Sequence and recognition in a nanobody designed against type-4 uracil-DNA glycosylase

The surface that this nanobody covers on type-4 uracil-DNA glycosylase, a DNA repair enzyme, is a stretch of helix bearing aspartates and alanines. Around it lie the target's N-terminal segment, acidic loops and strands that display arginines.

Target sequence: MERTDGIDVVECERCPALVDCRSRIVNGHGPVDADVALVGEAPGANEDREGRPFVGRSGDVLDEALGAAGIPRETVRIINCVRCRPPDNRDPHEEELANCRPYLDAEVDAVDPEALVTLGKVPAEHLLDRSVGVTDEAGEVYDARIAGAPRRVVVSVHPAATLYDPSQREALDRALERAADLAGESESGQSRLGEF

Starting nanobody (VHH) sequence: EVQLVESGGGLVQPGGSLRLSCAASGFTFEDHYMSWVRQAPGKGLEWIGRILRVGFPIYNPSLKSLVTISRDNSKNTLYLQMNSLRAEDTATYYCATSSKKKRRELDFDYWGQGTTVTVSS

Predicted starting complex, target first:
């Protein structure tokens, strides 16, 4: 790794196409002790400009859905699989996902959330290491070994999908409600993890 | 029984270097965050840093340029490398961990007994 400050990446040149495209590295945002972490794919144009994840139209949708689930946005950690904007907002290549994975793993390990919510197909497949039908699997909870520990992964659609297909909002809501339930169970000292 | 045993302390000249070790037993070492904390004579506890399970270190910003934390999971051992030591680095150095994630930097279930470092000409 080239240079970090805590879990924030300050300098990195691992992905030439992303370095050429980005204006800045977009680190995760939110509390480092959050019980819920949301994992997106990559920064878009607005995120690249502002230096924070999920600040454009999909961020507005996410804010509304978090509110509906009773989850204040300021209480969640929001991160991406890669921290640099791809050209034309294309999906990150597998090599780019792999190059950035150590940073994602360090962040997930440091935050150690009760629930990880994957927002879209790319993060779901990257973290679960298999094909994922995000619409069909939305709200499902999977155990996976991520960042050296067992994790509970809640699959969701990407918030942007609801802009093109409003019926997808129900899938987003189910996933966020499930994540809130998992976080609340851990606060009460009740654990459903041993059942999986 | 969880045990954490620090070693490598002693007298060192200003500008010198020292590597402390913490031998761990009684738990699955690679599943735990490991931390270093120090206490100068007459002062409170000062968090030095932690190393994540994935081997990524996180430091107190004021000490970041002075220390390196590492771990060797095959030997169940945590390390603290200190360089360019100054008189103010005189302290008892502890390793610490918890069985679960804690929200505060100094909230640990298990502490070693400490090893004393004295920086003096």
């Amino acid at each position: 790794m080239e240079r970090t400050d805590g879990i924030d990446v300050v300098e990195c040149e691992r992905c030439p196409a992303l370095v050429d495209c980005r204006s800045r590295i977009v680190n995760g945002h939110g509390p480092v002790d959050a019980d819920v972490a949301l994992v997106g794919e990559a920064p878009g144009a607005n995120e690249d400009r502002e230096g924070r994840p999920f600040v454009g139209r999909s961020g507005d949708v996410l804010d509304e859905a978090l509110g509906a689930a009773g989850i204040p946005r300021e209480t969640v950690r929001i991160i991406n699989c890669v921290r640099c904007r791809p050209p034309d907002n294309r999906d990150p290549h597998e090599e780019e996902l792999a190059n950035c994975r150590p940073y994602l793993d360090a962040e997930v390990d440091a935050v150690d959330p009760e629930a990880l919510v994957t927002l879209g197909k790319v993060p779901a497949e990257h973290l679960l290491d298999r094909s994922v039908g995000v619409t069909d699997e939305a709200g499902e909870v999977y155990d996976a070994r991520i960042a050296g520990a067992p994790r509970r992964v809640v699959v969701s659609v990407h918030p942007a999908a609801t802009l093109y297909d409003p019926s997808q909002r129900e899938a987003l809501d189910r996933a966020l409600e499930r994540a809130a339930d998992l976080a609340g169970e851990s606060e009460s000292g009740q654990s459903r993890l041993g059942e999986f | 029984e969880v045990q954490l045993v620090e070693s490598g302390g002693g007298l060192v000249q200003p500008g010198g270097s020292l590597r402390l070790s913490c031998a761990a037993s009684g738990f699955t070492f690679e599943d735990h965050y490991m931390s270093w904390v120090r206490q100068a004579p007459g002062k409170g506890l000062e968090w030095i840093g932690r190393i994540l399970r994935v081997g990524f270190p996180i430091y107190n910003p004021s000490l970041k340029s002075l220390v390196t934390i590492s771990r060797d999971n095959s030997k169940n051992t945590l390390y603290l490398q200190m360089n360019s030591l100054r008189a103010e680095d005189t302290a008892t150095y502890y390793c610490a961990t918890s069985s679960k994630k804690k929200r505060r930097e100094l909230d640990f279930d298990y502490w070693g007994q400490g090893t004393t470092v004295t920086v003096s000409s």

All structures are predicted, and the effect of each substitution is inferred from computation rather than measured. Residues are numbered sequentially along each chain, without an antibody numbering scheme. Each mutant is made from, and compared with, the best design so far, called the template.

1. F56E + R103K alters two loops of the starting nanobody. In CDR2, Phe56 rests against target Thr4, Gly6 and Ala106; in CDR3, Arg103 forms salt bridges with target Asp33 and Asp35. Should both substitutions be made, recognition is predicted to continue essentially unaltered, so the template stays. Glu56 retains only the Ala106 contact, and Lys103 finds no lasting partner. The lost contacts seem to contribute little, although the substitutions could offset each other.

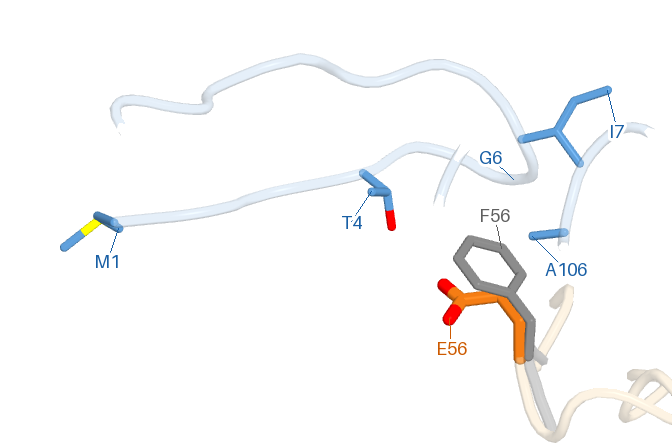
F56E beside target Thr4, Gly6, Ile7 and Ala106, with the old side chain gray, the new one orange and target residues blue. Here and below, any dashes link polar atoms that lie close in one sampled model; the text counts only contacts that most of the models share.

2. L52N replaces a CDR2 leucine that lies across Ala106, Asp109 and Ala110 of the target helix. Predicted engagement is greatly reduced relative to the template. The mutant cannot be placed reliably on the target, so its contacts are unknown. Asparagine is close to leucine in size, but its polar amide is probably a poor partner for alanine methyl groups.

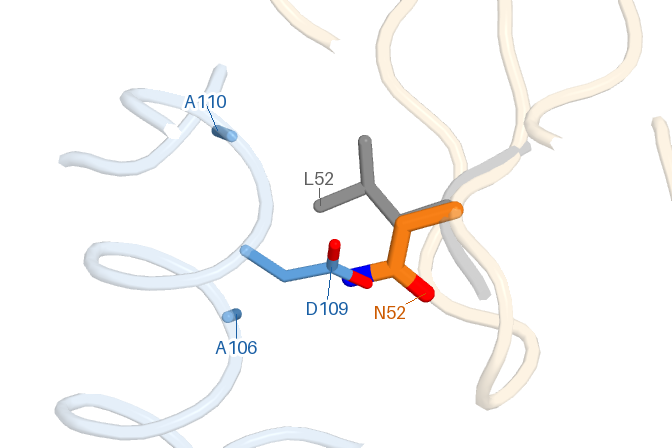
L52N, laid onto the template's pose, with target Ala106, Asp109 and Ala110.

3. D31E + I58L lengthens a CDR1 aspartate paired with target Arg145 and reshapes a CDR2 isoleucine that only grazes target Gly6, Ile7 and Ala110. The pair is a predicted gain for binding, and this mutant becomes the template. Leu58 settles against Gly6, while Glu31 now just reaches Arg145. The binder's Lys101 also gains hydrogen bonds to the target backbone at Ala34 and Asp112. Leucine's branching may fit better over the glycine, but this mutant alone cannot apportion the credit.

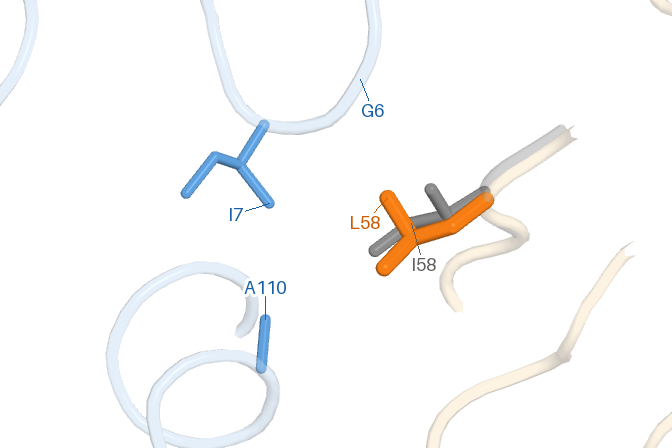
I58L with target Gly6, Ile7 and Ala110.

4. Y33R + L52V changes two residues facing the target helix. Tyr33 of CDR1 leans on target Asp109 and hydrogen-bonds to its side chain and backbone, while Leu52 covers target Ala106, Asp109 and Ala110. Under these substitutions, predicted affinity moves sharply downward, and no dependable binding geometry emerges. Arginine might seem suited to an acidic helix, but loss of the ring, shortening of the leucine, or both may outweigh any attraction.

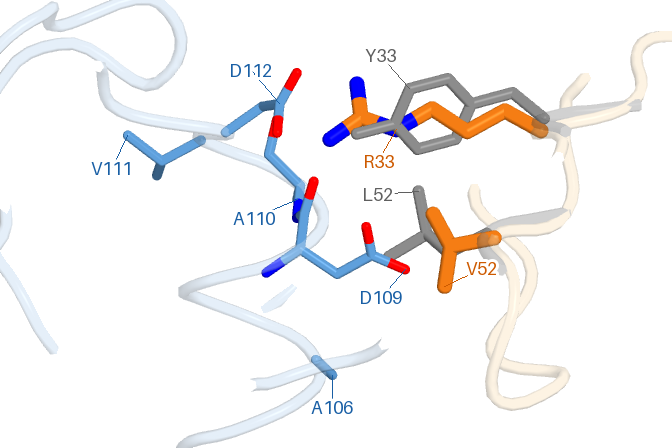
Y33R + L52V, laid onto the template's pose, with target Ala106, Asp109, Ala110, Val111 and Asp112.

5. V54T + K100R involves a CDR2 valine that sits against target Asp109 and Ala147, its backbone hydrogen-bonded to Asp109, and a CDR3 lysine at the fringe of target Asp112. Against the template, the pair is predicted to leave the nanobody a much poorer binder. Its position on the target becomes uncertain. A hydroxyl in place of a packed valine methyl is a plausible cause, though the effect of K100R is not separated.

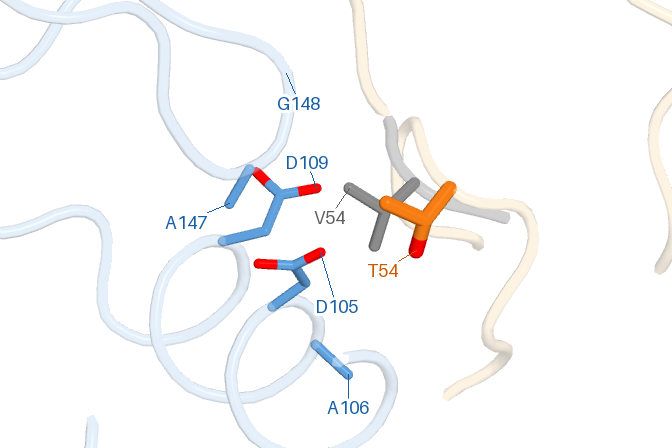
V54T, laid onto the template's pose, with target Asp105, Asp109 and Ala147.

6. Y33W enlarges the CDR1 ring that lies on target Asp109 and hydrogen-bonds to its side chain and backbone. The mutant is expected to bind more avidly than the template, and takes its place. Trp33 gives up the backbone bond, keeps the side-chain bond and spreads onto target Ala110 and Asp112. The binder's Arg53 and Val54 gain contact with target Gly148 and Asp105, respectively, while its Lys101 loses some hydrogen bonding. The indole probably helps by covering more surface while still donating a hydrogen bond.

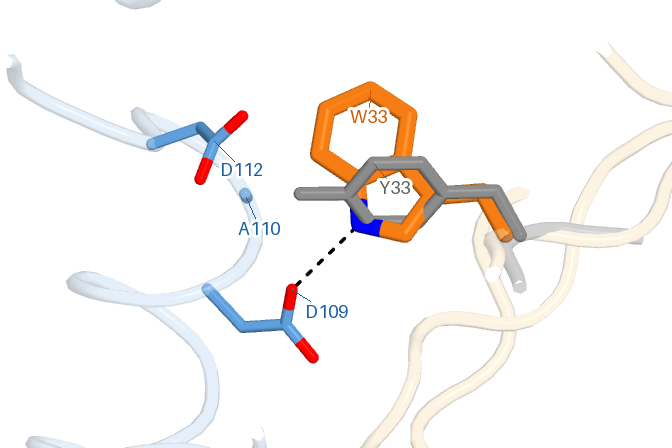
Y33W with target Asp109, Ala110 and Asp112.

7. S99V puts a nonpolar side chain in CDR3, where serine meets the target's C-terminal Phe196. Should it be made, recognition is expected to remain much as it is, and the template is kept. Val99 holds the same contact, and the binder's Tyr110 also reaches Phe196. A chain terminus is often mobile, which may make extra packing there worth little.

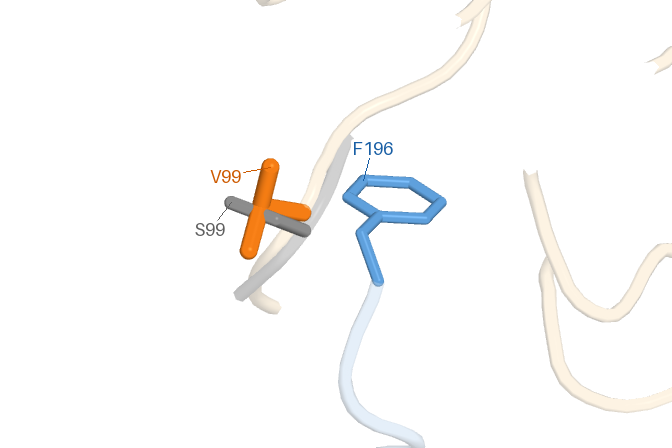
S99V with target Phe196.

8. H32V + F56S removes two rings: His32 of CDR1, which touches target Phe196, and Phe56, which lies on target Thr4 and Ala106. Computed engagement is comparable to that of the template, which is retained. Val32 still meets Phe196, as now does the binder's Tyr110, whereas Ser56 scarcely reaches Ala106. Framework Lys64 gains a salt bridge to target Asp5. The phenyl ring again appears dispensable, unless the other changes compensate for it.

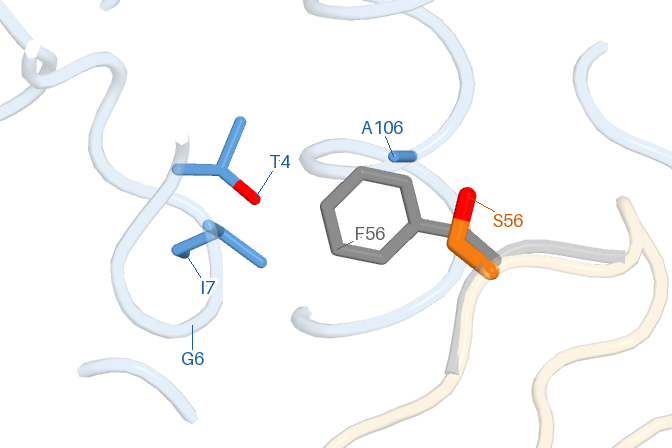
F56S with target Thr4, Gly6, Ile7 and Ala106.

9. E30M removes the charge from a CDR1 residue that only brushes target Gly148. The substitution is predicted to be binding-neutral and is not carried forward. Met30 makes no persistent contact, and the binder's Lys101 loses its hydrogen bond to the backbone of target Asp112. Position 30 probably lies too far out on the rim for this exchange to matter.

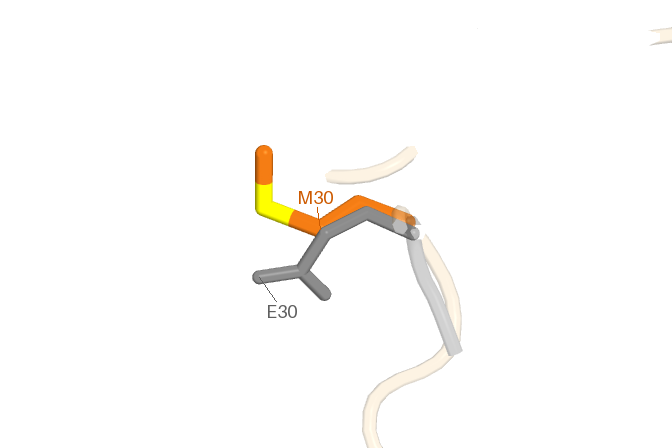
E30M, with no target residue near enough to be drawn.

10. L52N is now made in the template carrying Glu31, Trp33 and Leu58, where Leu52 still spans target Ala106, Asp109 and Ala110. Under this substitution, modelled affinity falls steeply. Once more, no reliable arrangement of the complex is found. The added coverage from Trp33 apparently cannot make up for a polar group over the helix alanines.

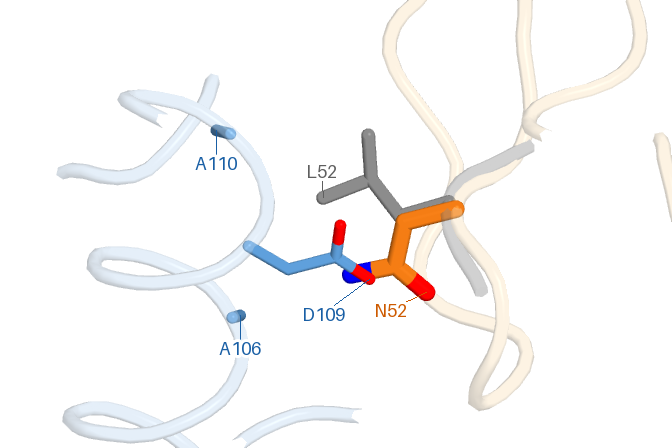
L52N, superimposed on the current template's pose, with target Ala106, Asp109 and Ala110.

11. E31D restores the starting residue at a CDR1 position where, in the present template, glutamate forms a salt bridge with target Arg145. It is predicted to leave the nanobody about as good a binder as before, so Glu31 stays. Asp31 makes the same bridge, and either length of acid seems to serve. This points to I58L as the likelier source of the gain in mutant 3, although the background now includes Trp33.

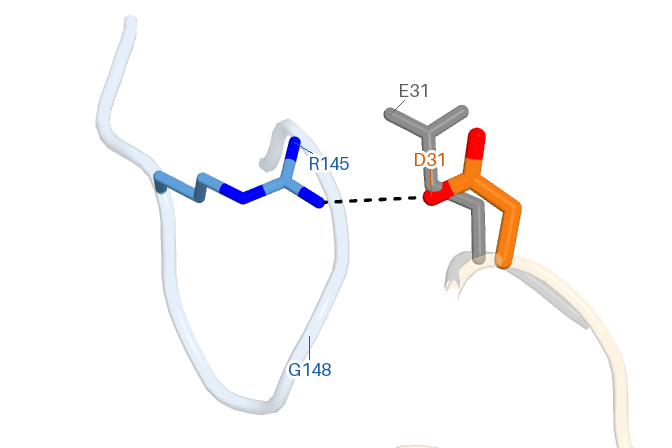
E31D with target Arg145 and Gly148.

12. W33H puts a smaller ring where the binder's tryptophan hydrogen-bonds to target Asp109 and covers Asp109, Ala110 and Asp112. The mutant is expected to bind far less avidly than the template. His33 bonds to both side chain and backbone of Asp109 but no longer covers Ala110 or Asp112. The binder's Arg53 and Val54 lose target Gly148 and Asp105, while its Val2 and Tyr110 pick up target Phe196. Because hydrogen bonding survives, the breadth of the ring is probably what distinguishes tryptophan.

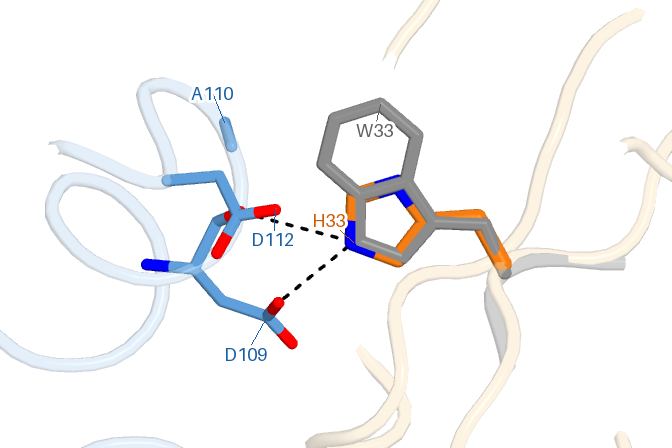
W33H with target Asp109, Ala110 and Asp112.

13. L52Y sets an aromatic ring in place of the CDR2 leucine over target Ala106, Asp109 and Ala110. Should it be made, recognition is predicted to deteriorate. Tyr52 keeps Asp109 and Ala110 but loses Ala106, and the binder's Phe56 and Leu58 come away from target Thr4 and Gly6. New hydrogen bonds from its Arg103 to the target backbone at Val32 and Ala110 do not compensate. The bulkier ring may prevent the rest of CDR2 from seating closely.

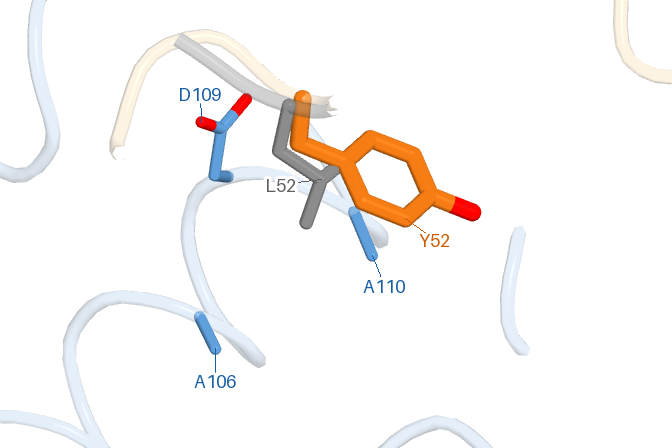
L52Y with target Ala106, Asp109 and Ala110.

14. F56R introduces a long, positive side chain where the binder's phenylalanine meets target Thr4 and Ala106. Modelled engagement is much reduced relative to the template. Arg56 retains Ala106, and framework Lys64 gains a salt bridge to target Asp5. These contacts do not explain the result, since the glutamate and serine mutants also lose Thr4. Arginine's charge or length may be at fault, though those mutants each carry a second substitution.

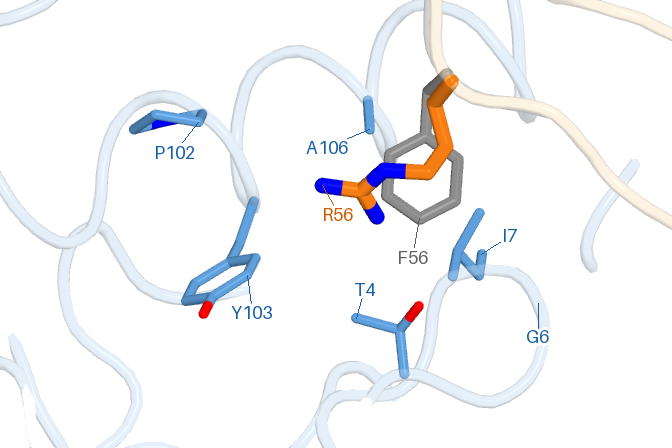
F56R with target Thr4, Gly6, Ile7, Pro102, Tyr103 and Ala106.

15. V54S changes the CDR2 valine that nestles among target Asp105, Asp109 and Ala147 and hydrogen-bonds to Asp109 through its backbone. The substitution is a large predicted loss for binding, and the mutant has no well-defined placement on the target. Serine could offer the same backbone bond, so the valine's nonpolar bulk is probably what matters. That reading also fits the threonine in mutant 5.

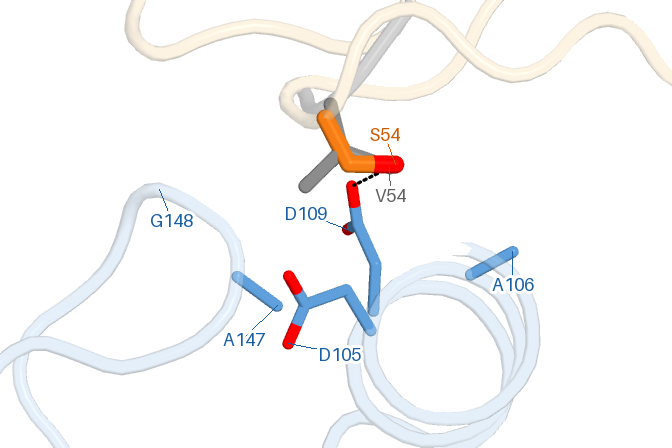
V54S, laid onto the template's pose, with target Asp105, Asp109 and Ala147.

16. K101P puts proline into CDR3, replacing a lysine hydrogen-bonded to the backbone of target Asp112. Under K101P, computed affinity hardly moves, and the template stands. Pro101 makes only glancing contact with Asp112. The same bond disappears without evident cost in mutant 9, suggesting that it adds little.

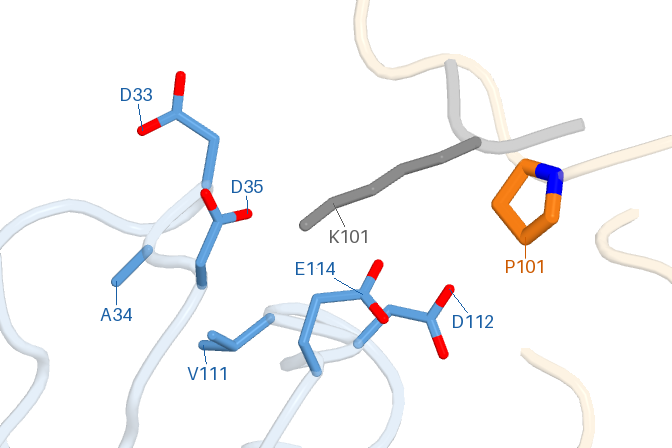
K101P with target Asp33, Ala34, Asp35, Val111 and Asp112.

17. L58N exchanges the CDR2 leucine resting on target Gly6 for an amide of similar size. Against the template, it is predicted to make the nanobody a far poorer binder. Asn58 is left with only a slight contact to Gly6. Glycine leaves the target's backbone exposed, and a nonpolar side chain probably covers this patch better than an amide that prefers water.

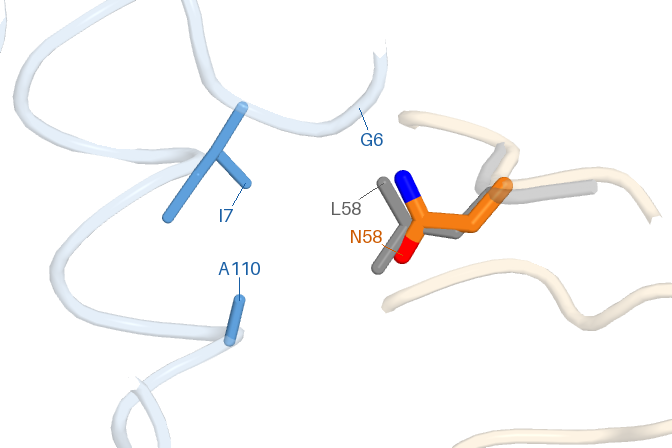
L58N with target Gly6, Ile7 and Ala110.

18. S99I places a larger, branched side chain where the CDR3 serine touches target Phe196. The mutant is expected to bind much as the template does and is not adopted. Ile99 has no consistent partner, and the binder's Lys101 loses its bond to the backbone of target Asp112. As with valine here, contact with Phe196 seems to count for little.

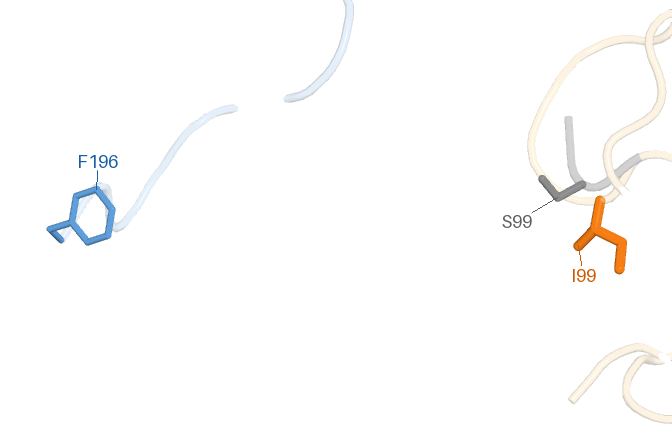
S99I with target Phe196.

The best design overall is mutant 6, which carries D31E + Y33W + I58L relative to the start. It is predicted to bind far better than the starting nanobody, and its interface is modelled with moderate confidence.

Final nanobody sequence: EVQLVESGGGLVQPGGSLRLSCAASGFTFEEHWMSWVRQAPGKGLEWIGRILRVGFPLYNPSLKSLVTISRDNSKNTLYLQMNSLRAEDTATYYCATSSKKKRRELDFDYWGQGTTVTVSS

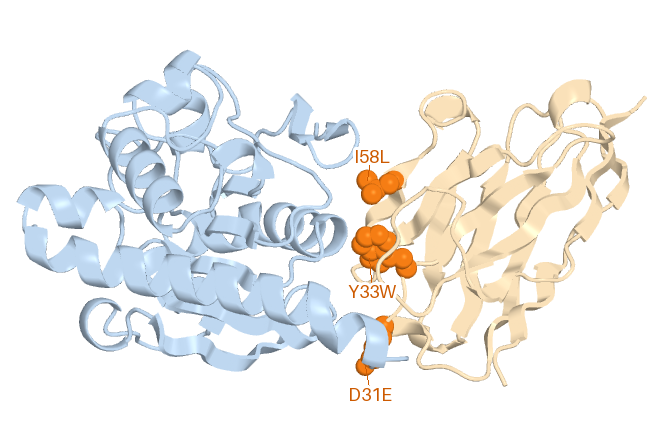
The whole final complex, with the target pale blue, the binder pale orange and side chains that differ from the start as orange spheres.

For this target, the predictions favor close, largely nonpolar coverage of the helix around Ala106, Asp109 and Ala110, with hydrogen bonds supplied to Asp109. Binder position 33 does best with the broad, hydrogen-bonding ring of tryptophan. Position 52 favors leucine over the helix alanines, position 54 a compact valine between the helix and target Ala147, and position 58 leucine against target Gly6. The binder's Arg53 forms salt bridges with target Asp109 and Asp112, but it is never varied, so its contribution is untested.

The predictions accept either acid at binder position 31 and tolerate the substitutions tried at 30, 32, 99, 101 and 103, without rewarding added contact with target Phe196. They argue against small polar residues at 52, 54 and 58, a bulky ring at 52, a small ring at 33 and arginine at 56. Although the site is acidic, neither mutant that adds positive charge is favored, and the fit of uncharged side chains appears to matter more.